Client: The target is a DUF4258 domain-containing protein from Planctomycetota: MNLHDALIDWDEPDDENSNTGHIAEHGLTPDEVESALFDGDTTFDVSDSSGRPIAFGKTVTGRFIAIVFEVLNIADPLIVRPITAYEVSEPRK

The starting nanobody, numbered sequentially rather than by an antibody scheme, is: QVQLVESGGGLVQAGGSLRLSCAASGRTSSILIMAWFRQAPGKEREFVAAVFKNGLSGYADSVKGRFTISRDNAKNTVFLQMNSLKPEDTAVYYCAAETTLRGVTSEEDYDYWGQGTQVTVSS

Consultant: Every structure and binding effect here is computed, not measured.

Client: The first candidate has F52L, T100M and T105N. The binder's F52 in CDR2 rests on target V71 and I74, while T100 and T105 in CDR3 meet target G40 and A75.

Consultant: It is a poorer predicted binder. No reliable pose emerges, so the contacts cannot explain why.

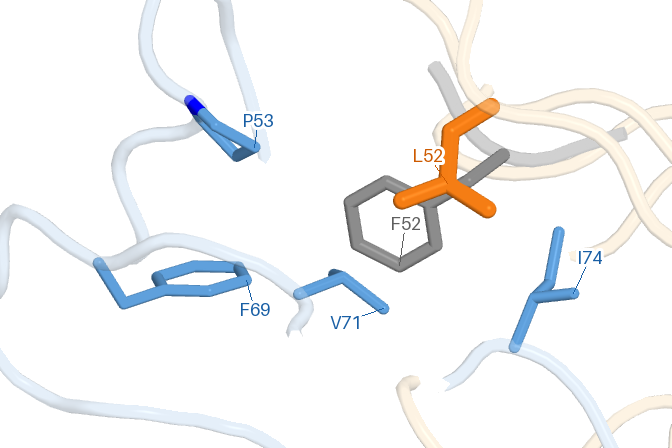
F52L beside target P53, F69, V71 and I74, with the old side chain gray, the new orange and target residues blue. These views use one predicted model apiece and draw its polar contacts as dashes; the text goes by what most predictions agree on, which may be fewer bonds.

Client: What about K53L and N54T in CDR2? K53 lies against target V46 and hydrogen-bonds to the target's F44 backbone; N54 touches target P53.

Consultant: This is predicted to bind far better and becomes the parent sequence. The hydrogen bond goes, but both packing contacts remain, and binder F47 reaches target A75. Less polar side chains probably suit this hydrophobic patch, though the credit is shared.

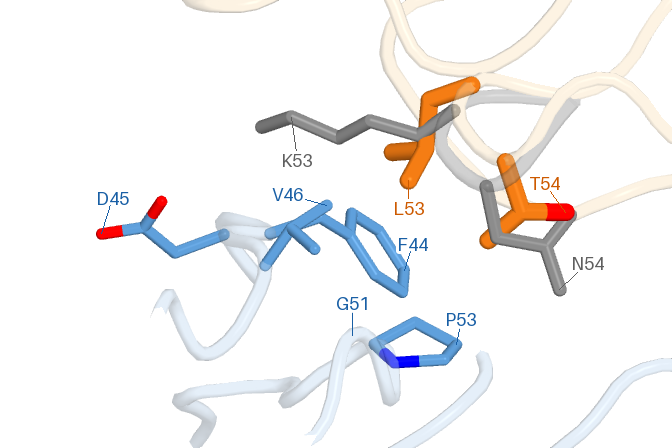
K53L and N54T with target F44, D45, V46, G51 and P53.

Client: And L32R, F52E and G103D? L32 in CDR1 contacts target F44, F52 now covers target P53, F69, V71 and I74, and G103 grazes target D5 and L78.

Consultant: The candidate is predicted to bind far worse and has no dependable pose. Burying charges against hydrophobic residues is a likely cost.

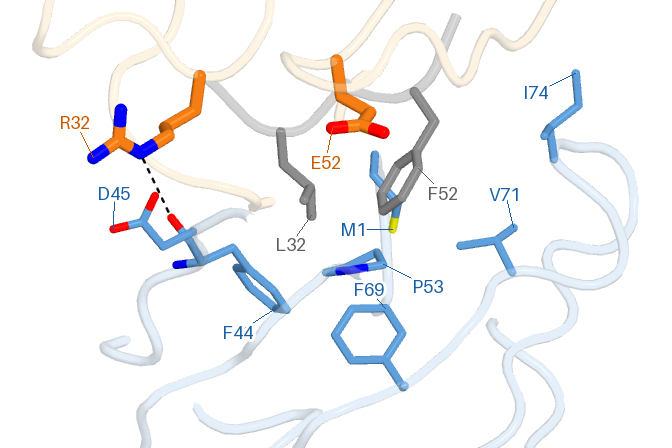
F52E and L32R near target F44, P53, F69, V71 and I74.

Client: Suppose F52L, at that same patch, comes with E108L, where the glutamate has no lasting target contact?

Consultant: Predicted binding is about the same, so the parent sequence stays. L52 keeps only target V71, and L108 stays unengaged. Binder contacts with target G40, A75 and L78 drop away, perhaps offset by others, including a backbone hydrogen bond from binder S29 to target F44.

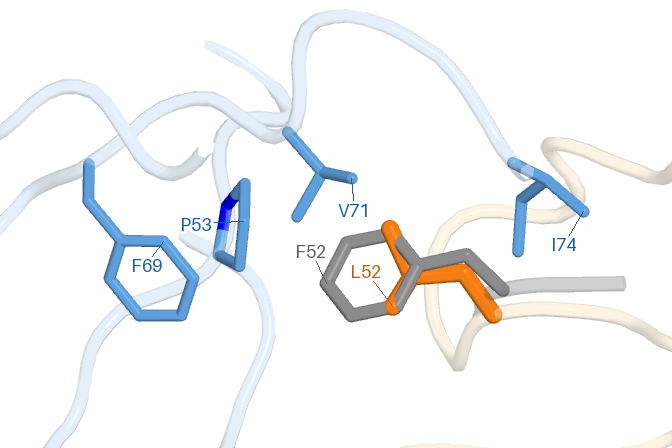
F52L with target P53, F69, V71 and I74.

Client: How about L32D and A50V? L32 leans on target F44, and A50 brushes target I74.

Consultant: That makes a far poorer predicted binder, with no trustworthy pose. A carboxylate facing an aromatic ring is a plausible cause, but the bulkier valine may contribute.

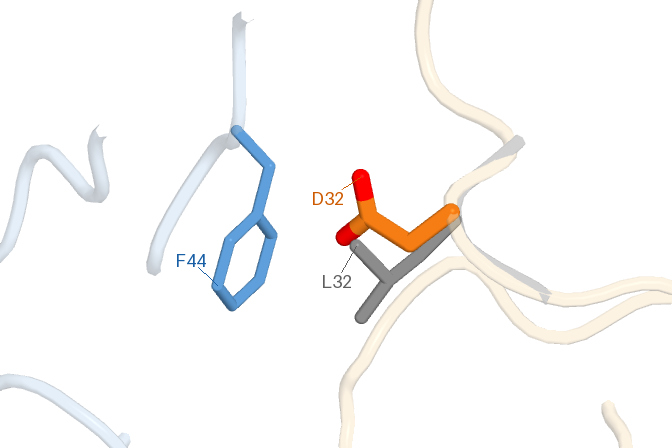
L32D, overlaid on the parent's pose, beside target F44.

Client: Next are L53V, which contacts target V46, and T105I, which skims target A75 and D76.

Consultant: The pair is predicted to bind worse. V53 still touches target V46, I105 sits against target D76, and binder T100 loses target G40. Valine may cover the patch less well, and isoleucine offers aspartate no polar partner.

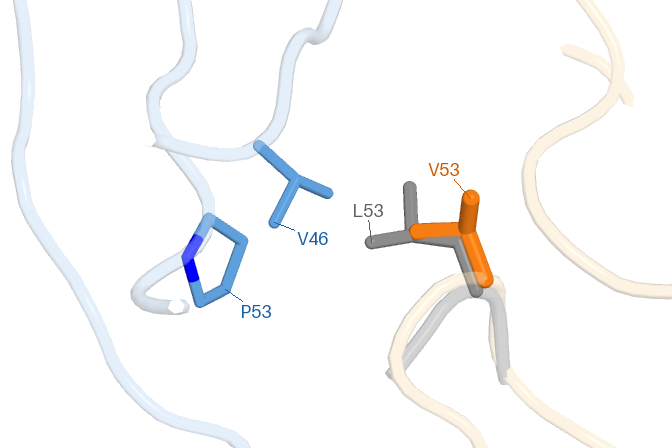
L53V with target V46 and P53.

Client: What of F52Y, G58Q and T100I? F52 occupies the patch around target V71, G58 barely reaches target I74 and A75, and T100 meets target G40.

Consultant: This candidate is a far poorer predicted binder, and its placement is uncertain. Tyrosine's hydroxyl may fit the hydrophobic patch badly, but no replacement is isolated.

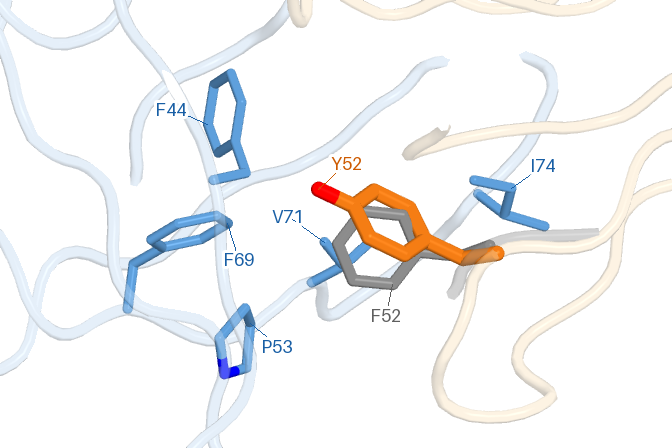
F52Y, overlaid on the parent's pose, with target F44, P53, F69, V71 and I74.

Client: And F52L with S57T and G58Y? F52 has the same partners, S57 grazes target I74, and G58 grazes target I74 and A75.

Consultant: It is predicted to bind better and becomes the parent sequence. The pose shifts: Y58 lies on target I74 and A75, L52 meets I74 too, and T57 remains marginal. Binder S29 gains its backbone bond to target F44. Since F52L with E108L made little difference, the tyrosine's added surface is the likeliest help.

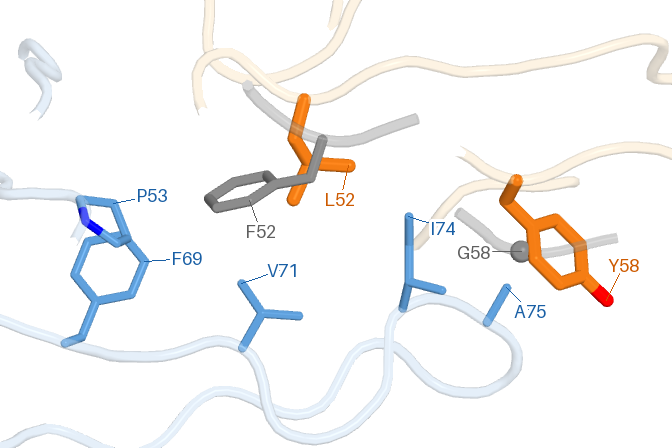
F52L and G58Y with target P53, F69, V71, I74 and A75.

Client: Now take S30G, L32F and E108Q. S30 skims target T42, T43 and F44, L32 contacts target F44, and E108 now touches target H4.

Consultant: The result is a better predicted binder, and all three carry into the parent sequence. F32 spans target F44, P53, F69 and V71, while G30 stays peripheral and Q108 has no steady contact. The ring probably fills hydrophobic space that leucine leaves open.

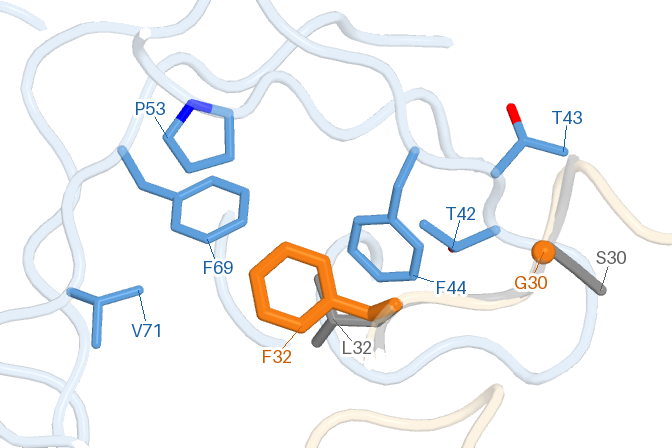
L32F and S30G with target T42, T43, F44, P53, F69 and V71.

Client: What about L101W, G103M and V104I in CDR3? L101 nestles against target L37, F38 and F44, with a backbone hydrogen bond to target A6. G103 brushes target L78, and V104 rests on target I74 and A75.

Consultant: They are predicted to bind far worse. Yet W101 adds target F69, L78 and V80, M103 reaches target D76 and P77, and I104 keeps valine's partners. Binder R102 loses its backbone bond to target A6, so the extra bulk may distort the loop despite the broader contact.

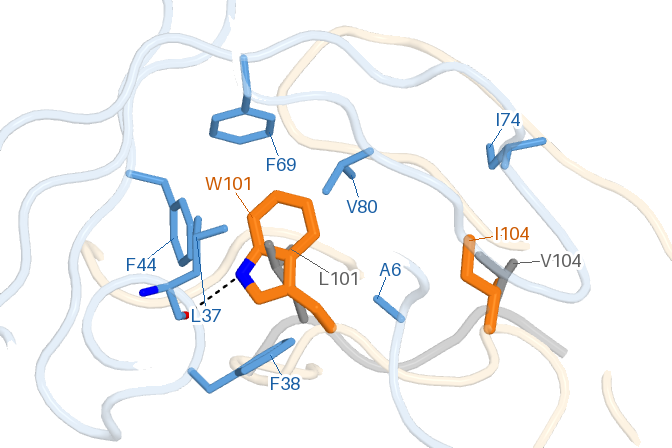
L101W and V104I with target A6, L37, F38, F44, F69, I74 and V80.

Client: And F32W with R102D? F32 fills the patch around target F44; R102 touches target H4 and bonds to target A6 through its backbone.

Consultant: This is a poorer predicted binder. W32 reaches no new partners. D102 keeps target H4, but the backbone bond goes and its charge sits near target D5, suggesting repulsion.

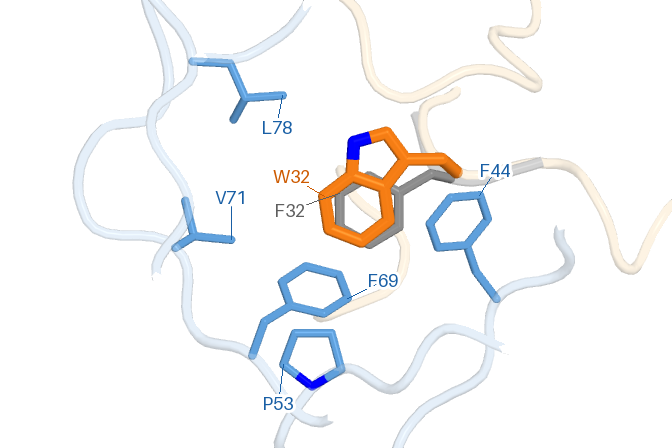
F32W with target F44, P53, F69, V71 and L78.

Client: How do F32L, E98D and S106F fare? F32 covers target F44, P53, F69 and V71, E98 grazes target L78, and S106 has no stable contact.

Consultant: Together they are predicted to bind far worse. L32 retains only target F44, D98 has no steady partner, and F106 meets target H4 while binder R102 loses it. Reduced packing at 32 probably explains only part of the drop.

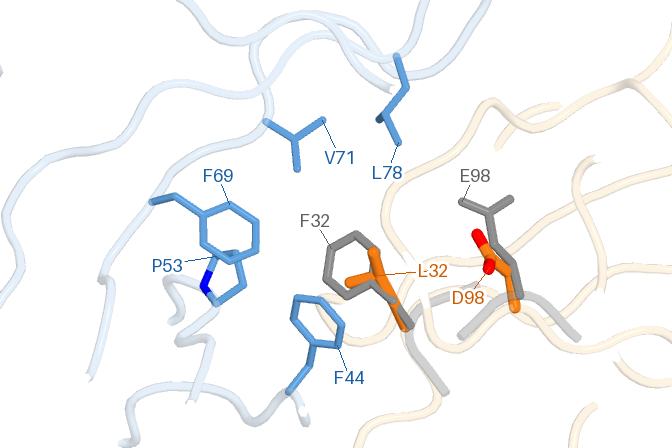
F32L and E98D with target F44, P53, F69, V71 and L78.

Client: Consider R27Y, G30D and T105I. R27 has no steady partner, G30 skims target T42 to F44, and T105 now hydrogen-bonds to target D76.

Consultant: The candidate is a poorer predicted binder. Y27 stays unengaged, D30 approaches target D45, and I105 touches target D76 without the hydrogen bond. Both the like charges and the lost bond could matter.

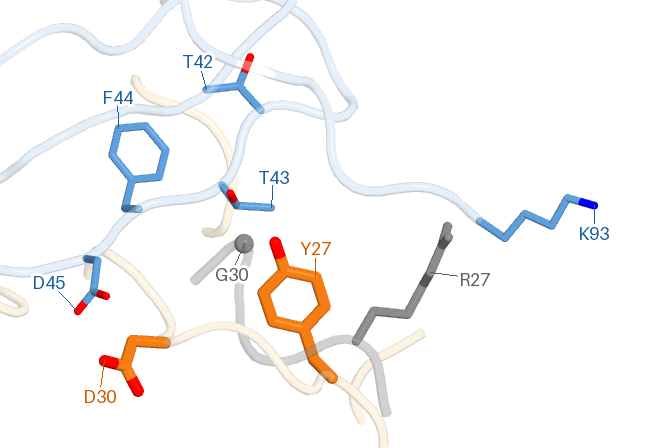
R27Y and G30D with target T42, T43, F44, D45 and K93.

Client: What if F32L comes with Y58D and S106D? F32 sits in its hydrophobic patch, Y58 covers target I74 and A75, and S106 is free.

Consultant: That is predicted to bind worse. L32 keeps only target F44, D58 only target I74, and D106 barely meets target H4. Removing both rings likely leaves hydrophobic surface uncovered.

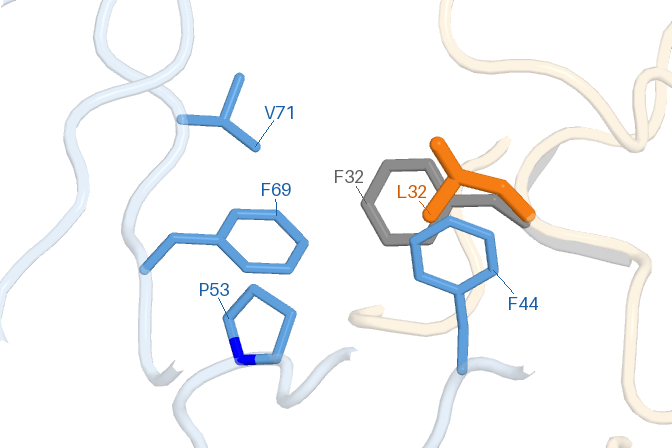
F32L with target F44, P53, F69 and V71.

Client: And L53K, L101Y and R102K? L53 lies along target F44, D45 and V46, L101 against target L37, F38 and F44, and R102 against target H4. The latter two also bond to the target's A6 backbone.

Consultant: A far poorer predicted binder results, without a credible pose. Restoring lysine at 53 and enlarging 101 both echo weaker designs, but the contacts cannot assign a cause.

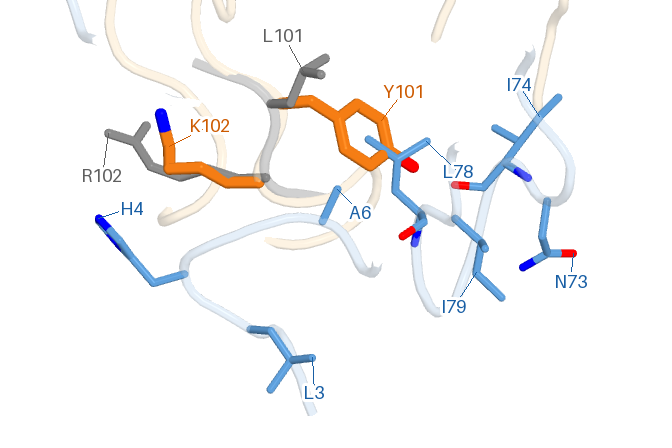
L101Y and R102K, overlaid on the parent's pose, near target H4, A6, I74 and L78.

Client: What about F32L with L101V? Both old residues touch target F44; F32 also reaches target P53, F69 and V71, and L101 target L37 and F38.

Consultant: It is predicted to bind worse. L32 again keeps only target F44, and V101 holds its backbone bond but loses target L37. Both side chains may be too small.

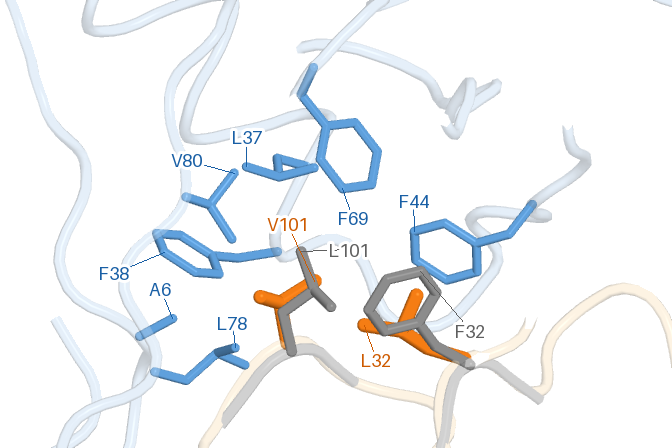
L101V and F32L with target A6, L37, F38, F44, F69, L78 and V80.

Client: Which design comes out best?

Consultant: The parent sequence carrying S30G, L32F, F52L, K53L, N54T, S57T, G58Y and E108Q. It is predicted to bind far better than the start, with a confidently modelled interface: QVQLVESGGGLVQAGGSLRLSCAASGRTSGIFIMAWFRQAPGKEREFVAAVLLTGLTYYADSVKGRFTISRDNAKNTVFLQMNSLKPEDTAVYYCAAETTLRGVTSEQDYDYWGQGTQVTVSS

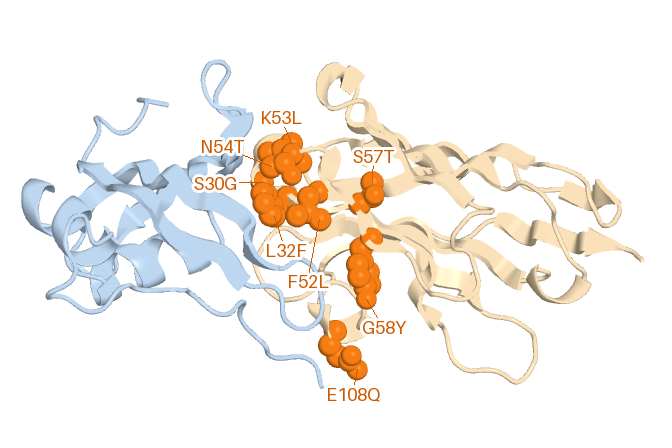
The final complex, target pale blue and binder pale orange, with side chains differing from the start as orange spheres.

Client: So what does this target want?

Consultant: The predictions favor well-fitted hydrophobic side chains. On the binder, that means phenylalanine at 32 against target F44, P53, F69 and V71, leucine at 53 along target V46, and leucine at 101 against target L37 and F38. L52, T54, L56, Y58 and V104 cover the stretch from target P53 and V71 to I74 and A75.

Polar anchors complete the modelled interface: binder S29 bonds to the target's F44 backbone, L101 and R102 to its A6 backbone, and T105 to its D76.

The predictions disfavor charges on the hydrophobic patches, acidic residues near target D5 or D45, shrinking binder residue 32 or 101, and extra bulk around 101. Because replacements come in groups, each preference remains an inference.